# Mutating a nanobody against 7,8-dihydroneopterin aldolase

The target is 7,8-dihydroneopterin aldolase from Saprospiraceae: MAKIKLDGMSFYAHHGYYTHERTRGNNYMVDVTVETNIDGAALDDDLHQTINYEIIYRICSDIMEEPCKLIETVAFRIAHEIKKTFPKLKNIVVVLHKIKPELGGPVQSAQIIYKLK

The starting nanobody, numbered sequentially along its chain, is: QVQLQESGGGLVQAGGSLRLSCAASGSIFDIIFTDWDRQAPGKQRELVATIAVSGMIRYADSVKGRFTISRDNAKNTVYLQMNSLKPEDTAVYYCNALIQLRSGPYRRYWGQGTQVTVSS

Computed backbone of the complex, before any changes:
């Protein structure tokens, strides 16, 4: 088993509970970690037997384009869509960062970490 | 090999409807995404609608509520029902799909495009 990461995927998106958040938008970053068996793919240099990073990125991009009130919902949807697309993946971890959230003082990010076994 | 065949384009008056089809044939294991894009003369190609293997669907804002994408898995065919057509919908419509080959990698395939012309 190996861990595979797509780290630091940046998006401008319009998630948020309040209307002004959804109108203004914010910067977000997404990290995805999955566990998979790569031994066959590595031995044969066979992309068919391993995860396609383009597909994971496409899933994140598509879900980030649809505003949600809760960023927890976004992380949940990303993890579950990855699982539906690649049912053999295990221990999918999605970290969604809201960059410089408006909390009344300087904060670099607020993060939701969602794990799907 | 895989081939995508578009059909259903044509000339229609504003307010009318057309149904586009994108039929995929060949050694297909699974179709991961199917997209309808369009390109008007002098403009950039834009995504119109997409359907994922999971059933997840997205539309461009300009067509929401007017266009409907659907899929018939038995025929490997994706449809775009276009209602309440406007002159600004005039474009060449392309289907493209990310397909897992039965004995090979994931590959993207494009159709040749079908012209949609909406008269005022």

All structures and binding outcomes here are computed predictions, not measurements.

## 1. F33Y + M56F

Binder F33, in CDR1, lies against target R58, while M56, in CDR2, touches target D62, I63 and E81. The pair of mutations is predicted to destabilize the complex, so the starting design remains the baseline.

Y33 adds target I59 and binder Y106 gains target F86, but F56 keeps only D62. The binder's own R58 also approaches target R58. Lost packing and charge repulsion may outweigh the gains.

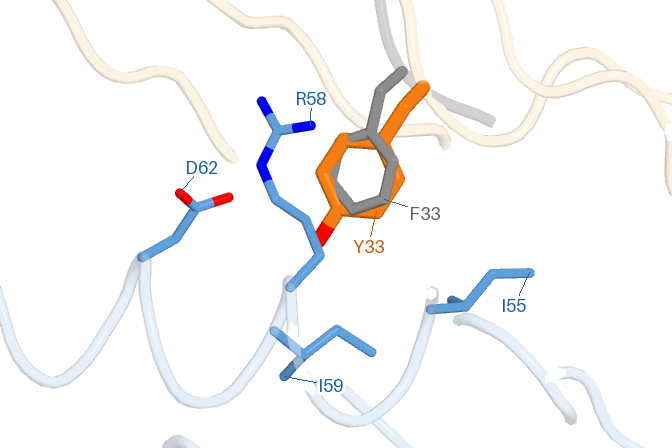
F33Y near target I55, R58, I59 and D62, with the old side chain gray, the new one orange and target residues blue. Dashes in these pictures mark polar contacts in a single prediction; the text follows the consensus of the predictions, so the two can differ.

## 2. I32L + V53I

Binder I32 (CDR1) rests on target I55, and V53 (CDR2) grazes target T85. This candidate ranks lower and is dropped.

Its pose is too uncertain to explain why, or to show which of these conservative mutations matters.

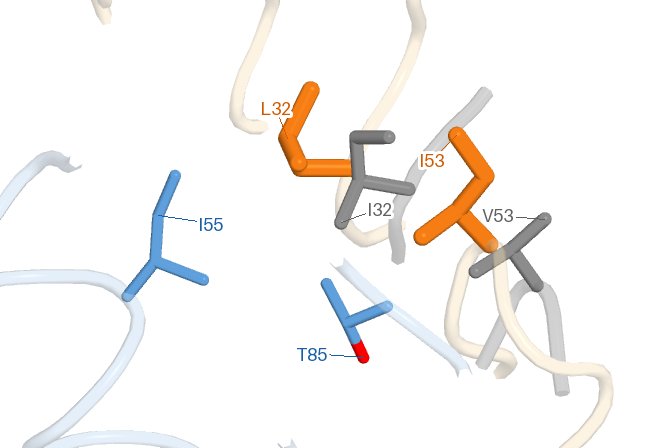
I32L and V53I with target I55 and T85.

## 3. R58N

Binder R58 (CDR2) packs against target D62 and E65 and forms salt bridges with D62 and E66. With asparagine here, predicted affinity decreases, and the arginine stays.

N58 only brushes D62. A short, neutral side chain probably lacks both the reach and the charge this acidic patch favors.

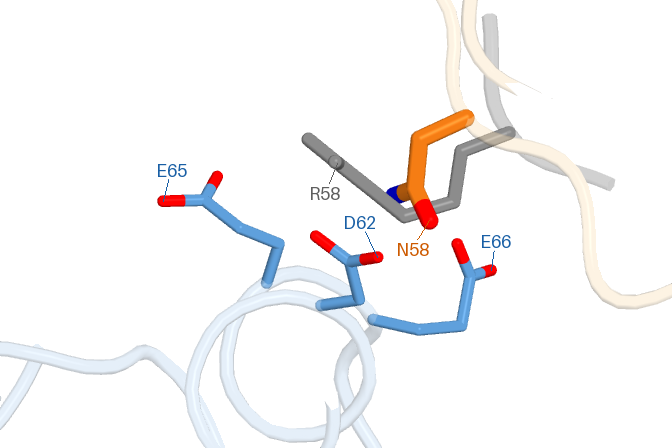
R58N beside target D62, E65 and E66.

## 4. M56R

Binder M56 spans target D62, I63 and E81. Arginine is predicted to be harmless but no improvement, so the baseline stands.

R56 keeps I63 and E81 and forms a salt bridge with target E66. It gives up D62, however, and binder R58 loses target E65, so the changes may cancel.

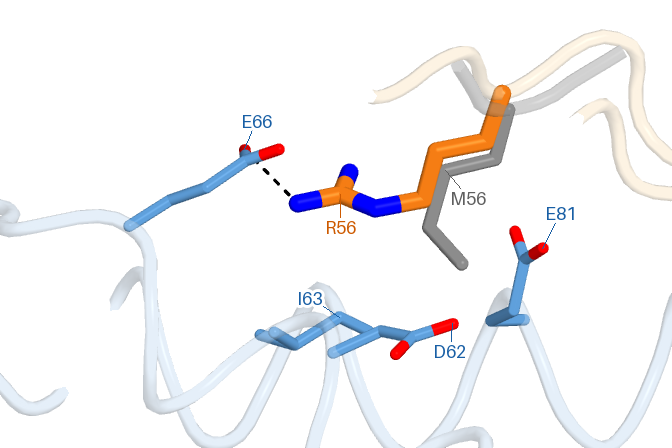
M56R among target D62, I63, E66 and E81.

## 5. A52K + M56F

Binder A52 (CDR2) makes marginal contact with target E81, which M56 touches along with D62 and I63. The candidate ranks level with the baseline and is not adopted.

F56 retains all three partners, and binder R58 gains packing against target E66. K52 forms a salt bridge with target D62 but sits near the positive target R58, which may offset the attraction.

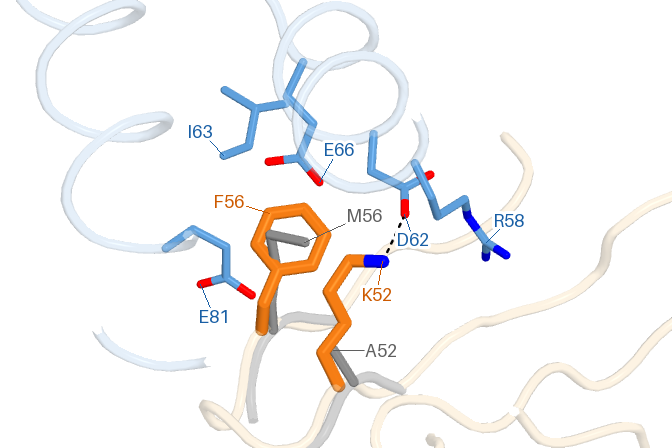
A52K and M56F with target R58, D62, I63, E66 and E81.

## 6. R58S + Q100V + G104D

Binder R58 engages target D62, E65 and E66, while Q100 and G104, in CDR3, skim target H48. Predicted affinity decreases sharply, and none of the three is kept.

No reliable pose emerges. Losing the arginine's salt bridges is a plausible cause, given candidate 3, but the CDR3 mutations could contribute.

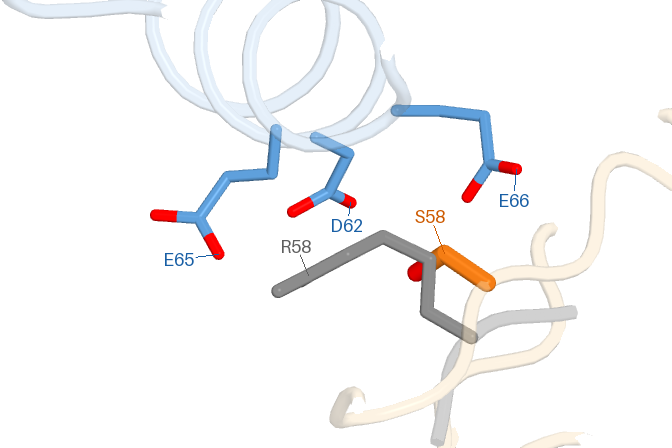
R58S facing target D62, E65 and E66.

## 7. F33Y + M56F + L98M

Binder F33 contacts target R58, M56 contacts D62, I63 and E81, and L98 (CDR3) contacts I55. Together the mutations are predicted to stabilize the complex, and this becomes the baseline.

Y33 stays on target R58, F56 meets D62 and E66, and binder Y106 gains target F86. M98 covers target E54 as well as I55. Only L98M separates this candidate from candidate 1, so it makes the difference in this background, perhaps because flexible methionine reaches farther across the helix.

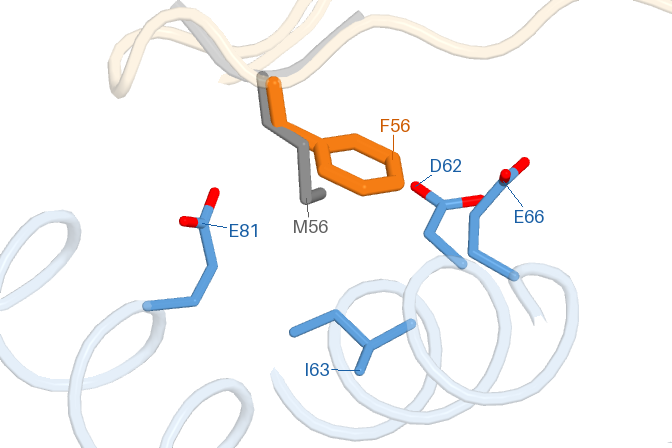
M56F with target D62, I63, E66 and E81.

## 8. D30S + V53I

Binder D30 (CDR1) has no consistent target partner, and V53 just reaches target T85. The pair is expected to enhance affinity, and both mutations join the baseline.

I53 now packs against T85, while S30 still makes no lasting contact. The larger hydrophobic side chain may help, but so might removing a negative charge near a largely acidic surface. Their effects cannot be separated.

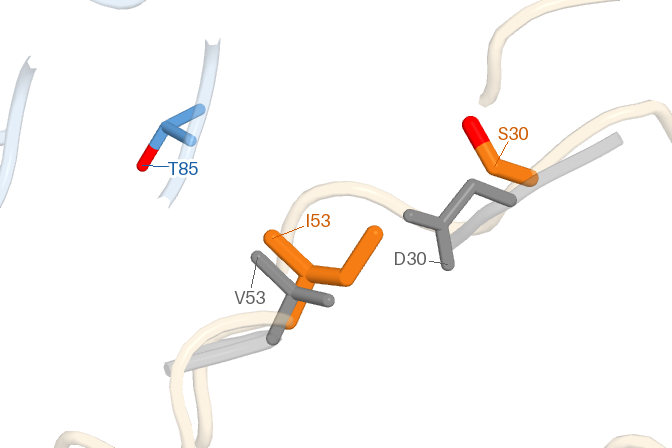
V53I and D30S, shown with target T85.

## 9. I32M

Binder I32 sits against target I55. Methionine leaves predicted affinity essentially unchanged, so isoleucine remains.

M32 touches both I55 and target F86. An extra contact need not bring a gain, possibly because holding a flexible side chain still has a cost.

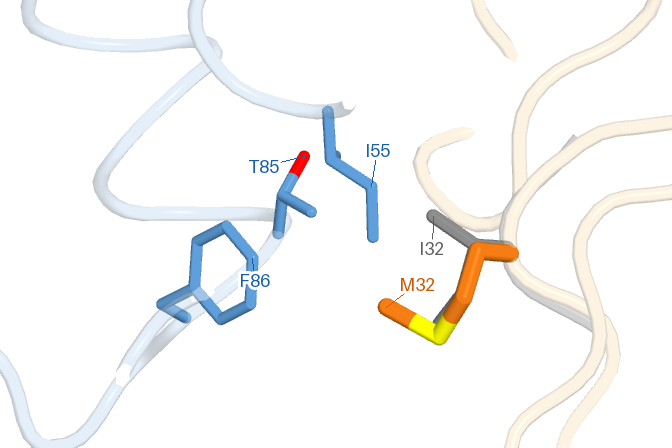
I32M near target I55, T85 and F86.

## 10. R58S + Y106L

Binder R58 lies across target D62, E65 and E66, with a salt bridge to D62. Y106 (CDR3) covers target N52, I55 and F86. Replacing both is predicted to be very harmful, and the baseline holds.

The variant cannot be placed with confidence. It removes a charge at one end of the interface and a broad ring at the other, and either loss could matter.

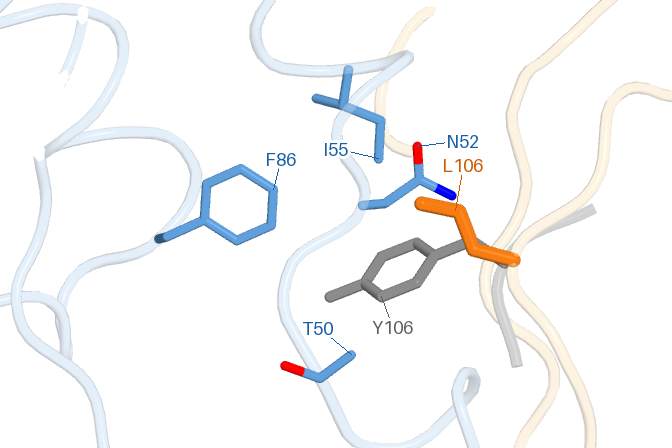
Y106L laid onto the earlier design's pose, with target T50, N52, I55 and F86.

## 11. Y33F + F56I

Binder Y33 leans on target R58, and in the current baseline F56 touches target D62 and E81. This candidate ranks far lower and is discarded.

F33 keeps its partner, I56 trades E81 for target I63, and binder Y106 gains a backbone hydrogen bond with target H48. Binder S54 loses its packing against target K84. Branched isoleucine may fit poorly, or the tyrosine hydroxyl may matter, but these modest shifts do not explain so large a drop.

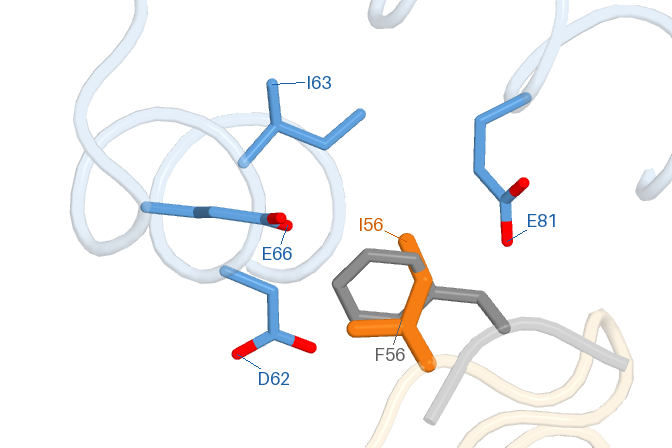
F56I among target D62, I63, E66 and E81.

## 12. Y33L + G104F + Y106W

Binder Y33 meets target R58, G104 grazes H48, and Y106 rests on N52, I55 and F86. The combination is expected to reduce affinity greatly and is set aside.

Without a dependable pose, the cause stays open. Leucine removes a ring that can lie against arginine, and the two bulkier CDR3 residues may crowd the loop.

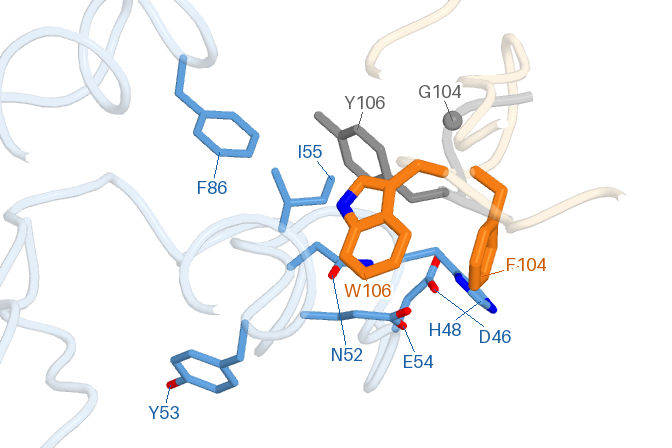
Y106W and G104F laid onto the earlier design's pose, near target H48, N52, I55 and F86.

## 13. S54D

Binder S54 (CDR2) hydrogen-bonds to target E81 and packs against K84. Aspartate is predicted to destabilize the complex severely, so serine is retained.

The pose is unresolved, but chemistry suggests a reason. Aspartate replaces a hydrogen-bond donor with a negative charge beside E81, and nearby K84 apparently cannot compensate.

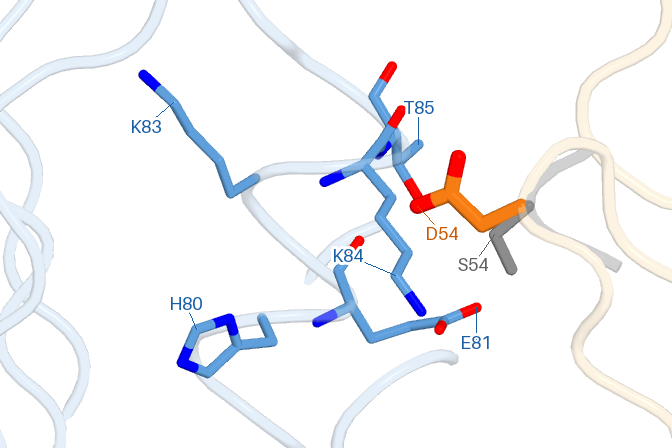
S54D laid onto the earlier design's pose, near target E81, K84 and T85.

## 14. F56M

Binder F56 contacts target D62 and E81. Restoring methionine is predicted to be harmless, without any clear gain, and the baseline keeps phenylalanine.

M56 adds target I63, and binder R58 regains its salt bridge with target E66. The ring therefore seems dispensable here.

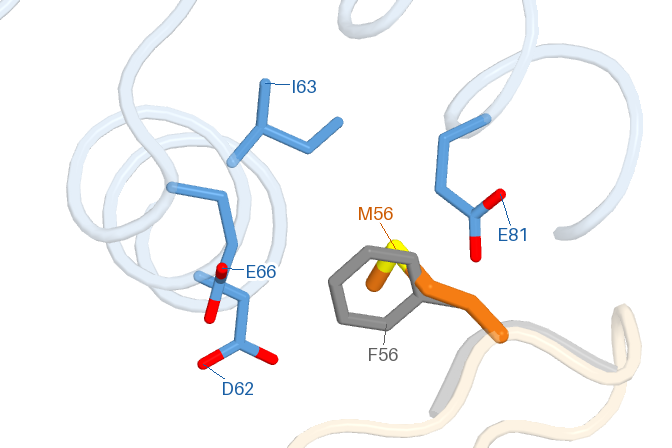
F56M with target D62, I63, E66 and E81.

## 15. A52K

Binder A52 makes only glancing contact with target E81. With lysine, predicted affinity increases, giving a new baseline.

K52 packs against target D62 and forms a salt bridge with it, which likely outweighs the nearby charge of target R58. The same contacts brought no net gain in candidate 5, so the benefit appears to depend on the surrounding sequence.

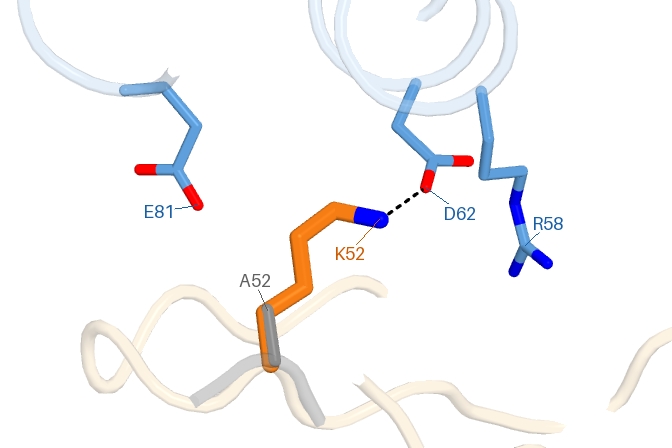
A52K with target R58, D62 and E81.

## 16. D35P + R58F

Binder D35 (CDR1) forms a salt bridge with target R58, while binder R58 forms one with target D62 and also touches E65 and E66. The double mutation is predicted to be highly harmful and is not kept.

No trustworthy pose results. Both charge pairs are removed, and proline may also distort the backbone.

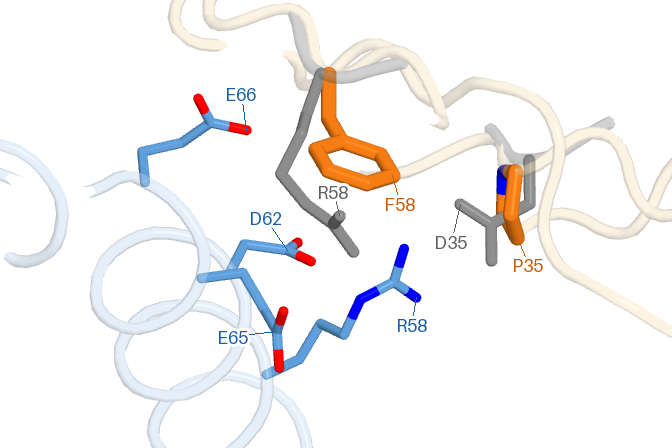
R58F and D35P laid onto the earlier design's pose, with target R58, D62, E65 and E66.

## The final design

Candidate 15 is the best overall. It carries D30S + F33Y + A52K + V53I + M56F + L98M, ranks far higher than the start and has a confidently predicted interface.

Its sequence is: QVQLQESGGGLVQAGGSLRLSCAASGSIFSIIYTDWDRQAPGKQRELVATIKISGFIRYADSVKGRFTISRDNAKNTVYLQMNSLKPEDTAVYYCNAMIQLRSGPYRRYWGQGTQVTVSS

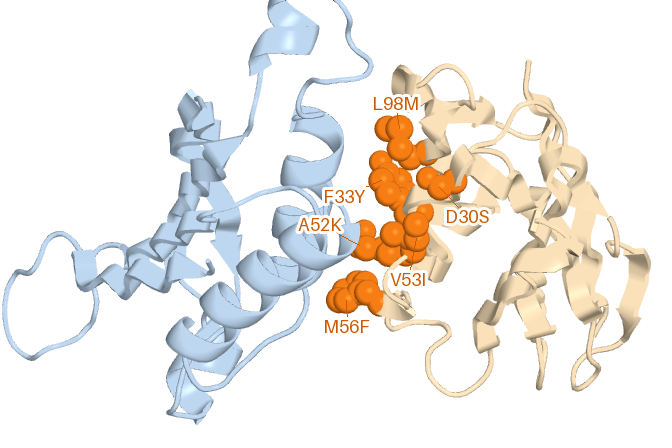
The final complex, with the target pale blue, the binder pale orange and side chains that differ from the start as orange spheres.

## What this target wants

The predictions favor positive side chains facing the target's acidic D62, E65 and E66. Binder K52 and R58 both pair with D62, and every candidate that replaces binder R58 ranks lower. Target R58 calls for different partners: an acid at binder 35, a hydrogen-bonding T50 and an aromatic ring at 33.

Around target I55, the favored surface is hydrophobic, built from isoleucine or methionine at binder 32, methionine at 98 and tyrosine at 106, which also covers target N52 and F86. Nearby in the final model, binder P105 rests on target H48 and R108 pairs with target E54, though neither is tested by mutation.

Beside target E81, the predictions favor a small hydrogen-bond donor at binder 54. Position 56 is more tolerant, accepting methionine, phenylalanine or arginine in the backgrounds where each scores level or better.

The clearest things to avoid are an acid at binder 54 and loss of the arginine at binder 58. Proline at 35, isoleucine at 56 and replacements for Y106 also merit caution, although each appears only alongside other mutations.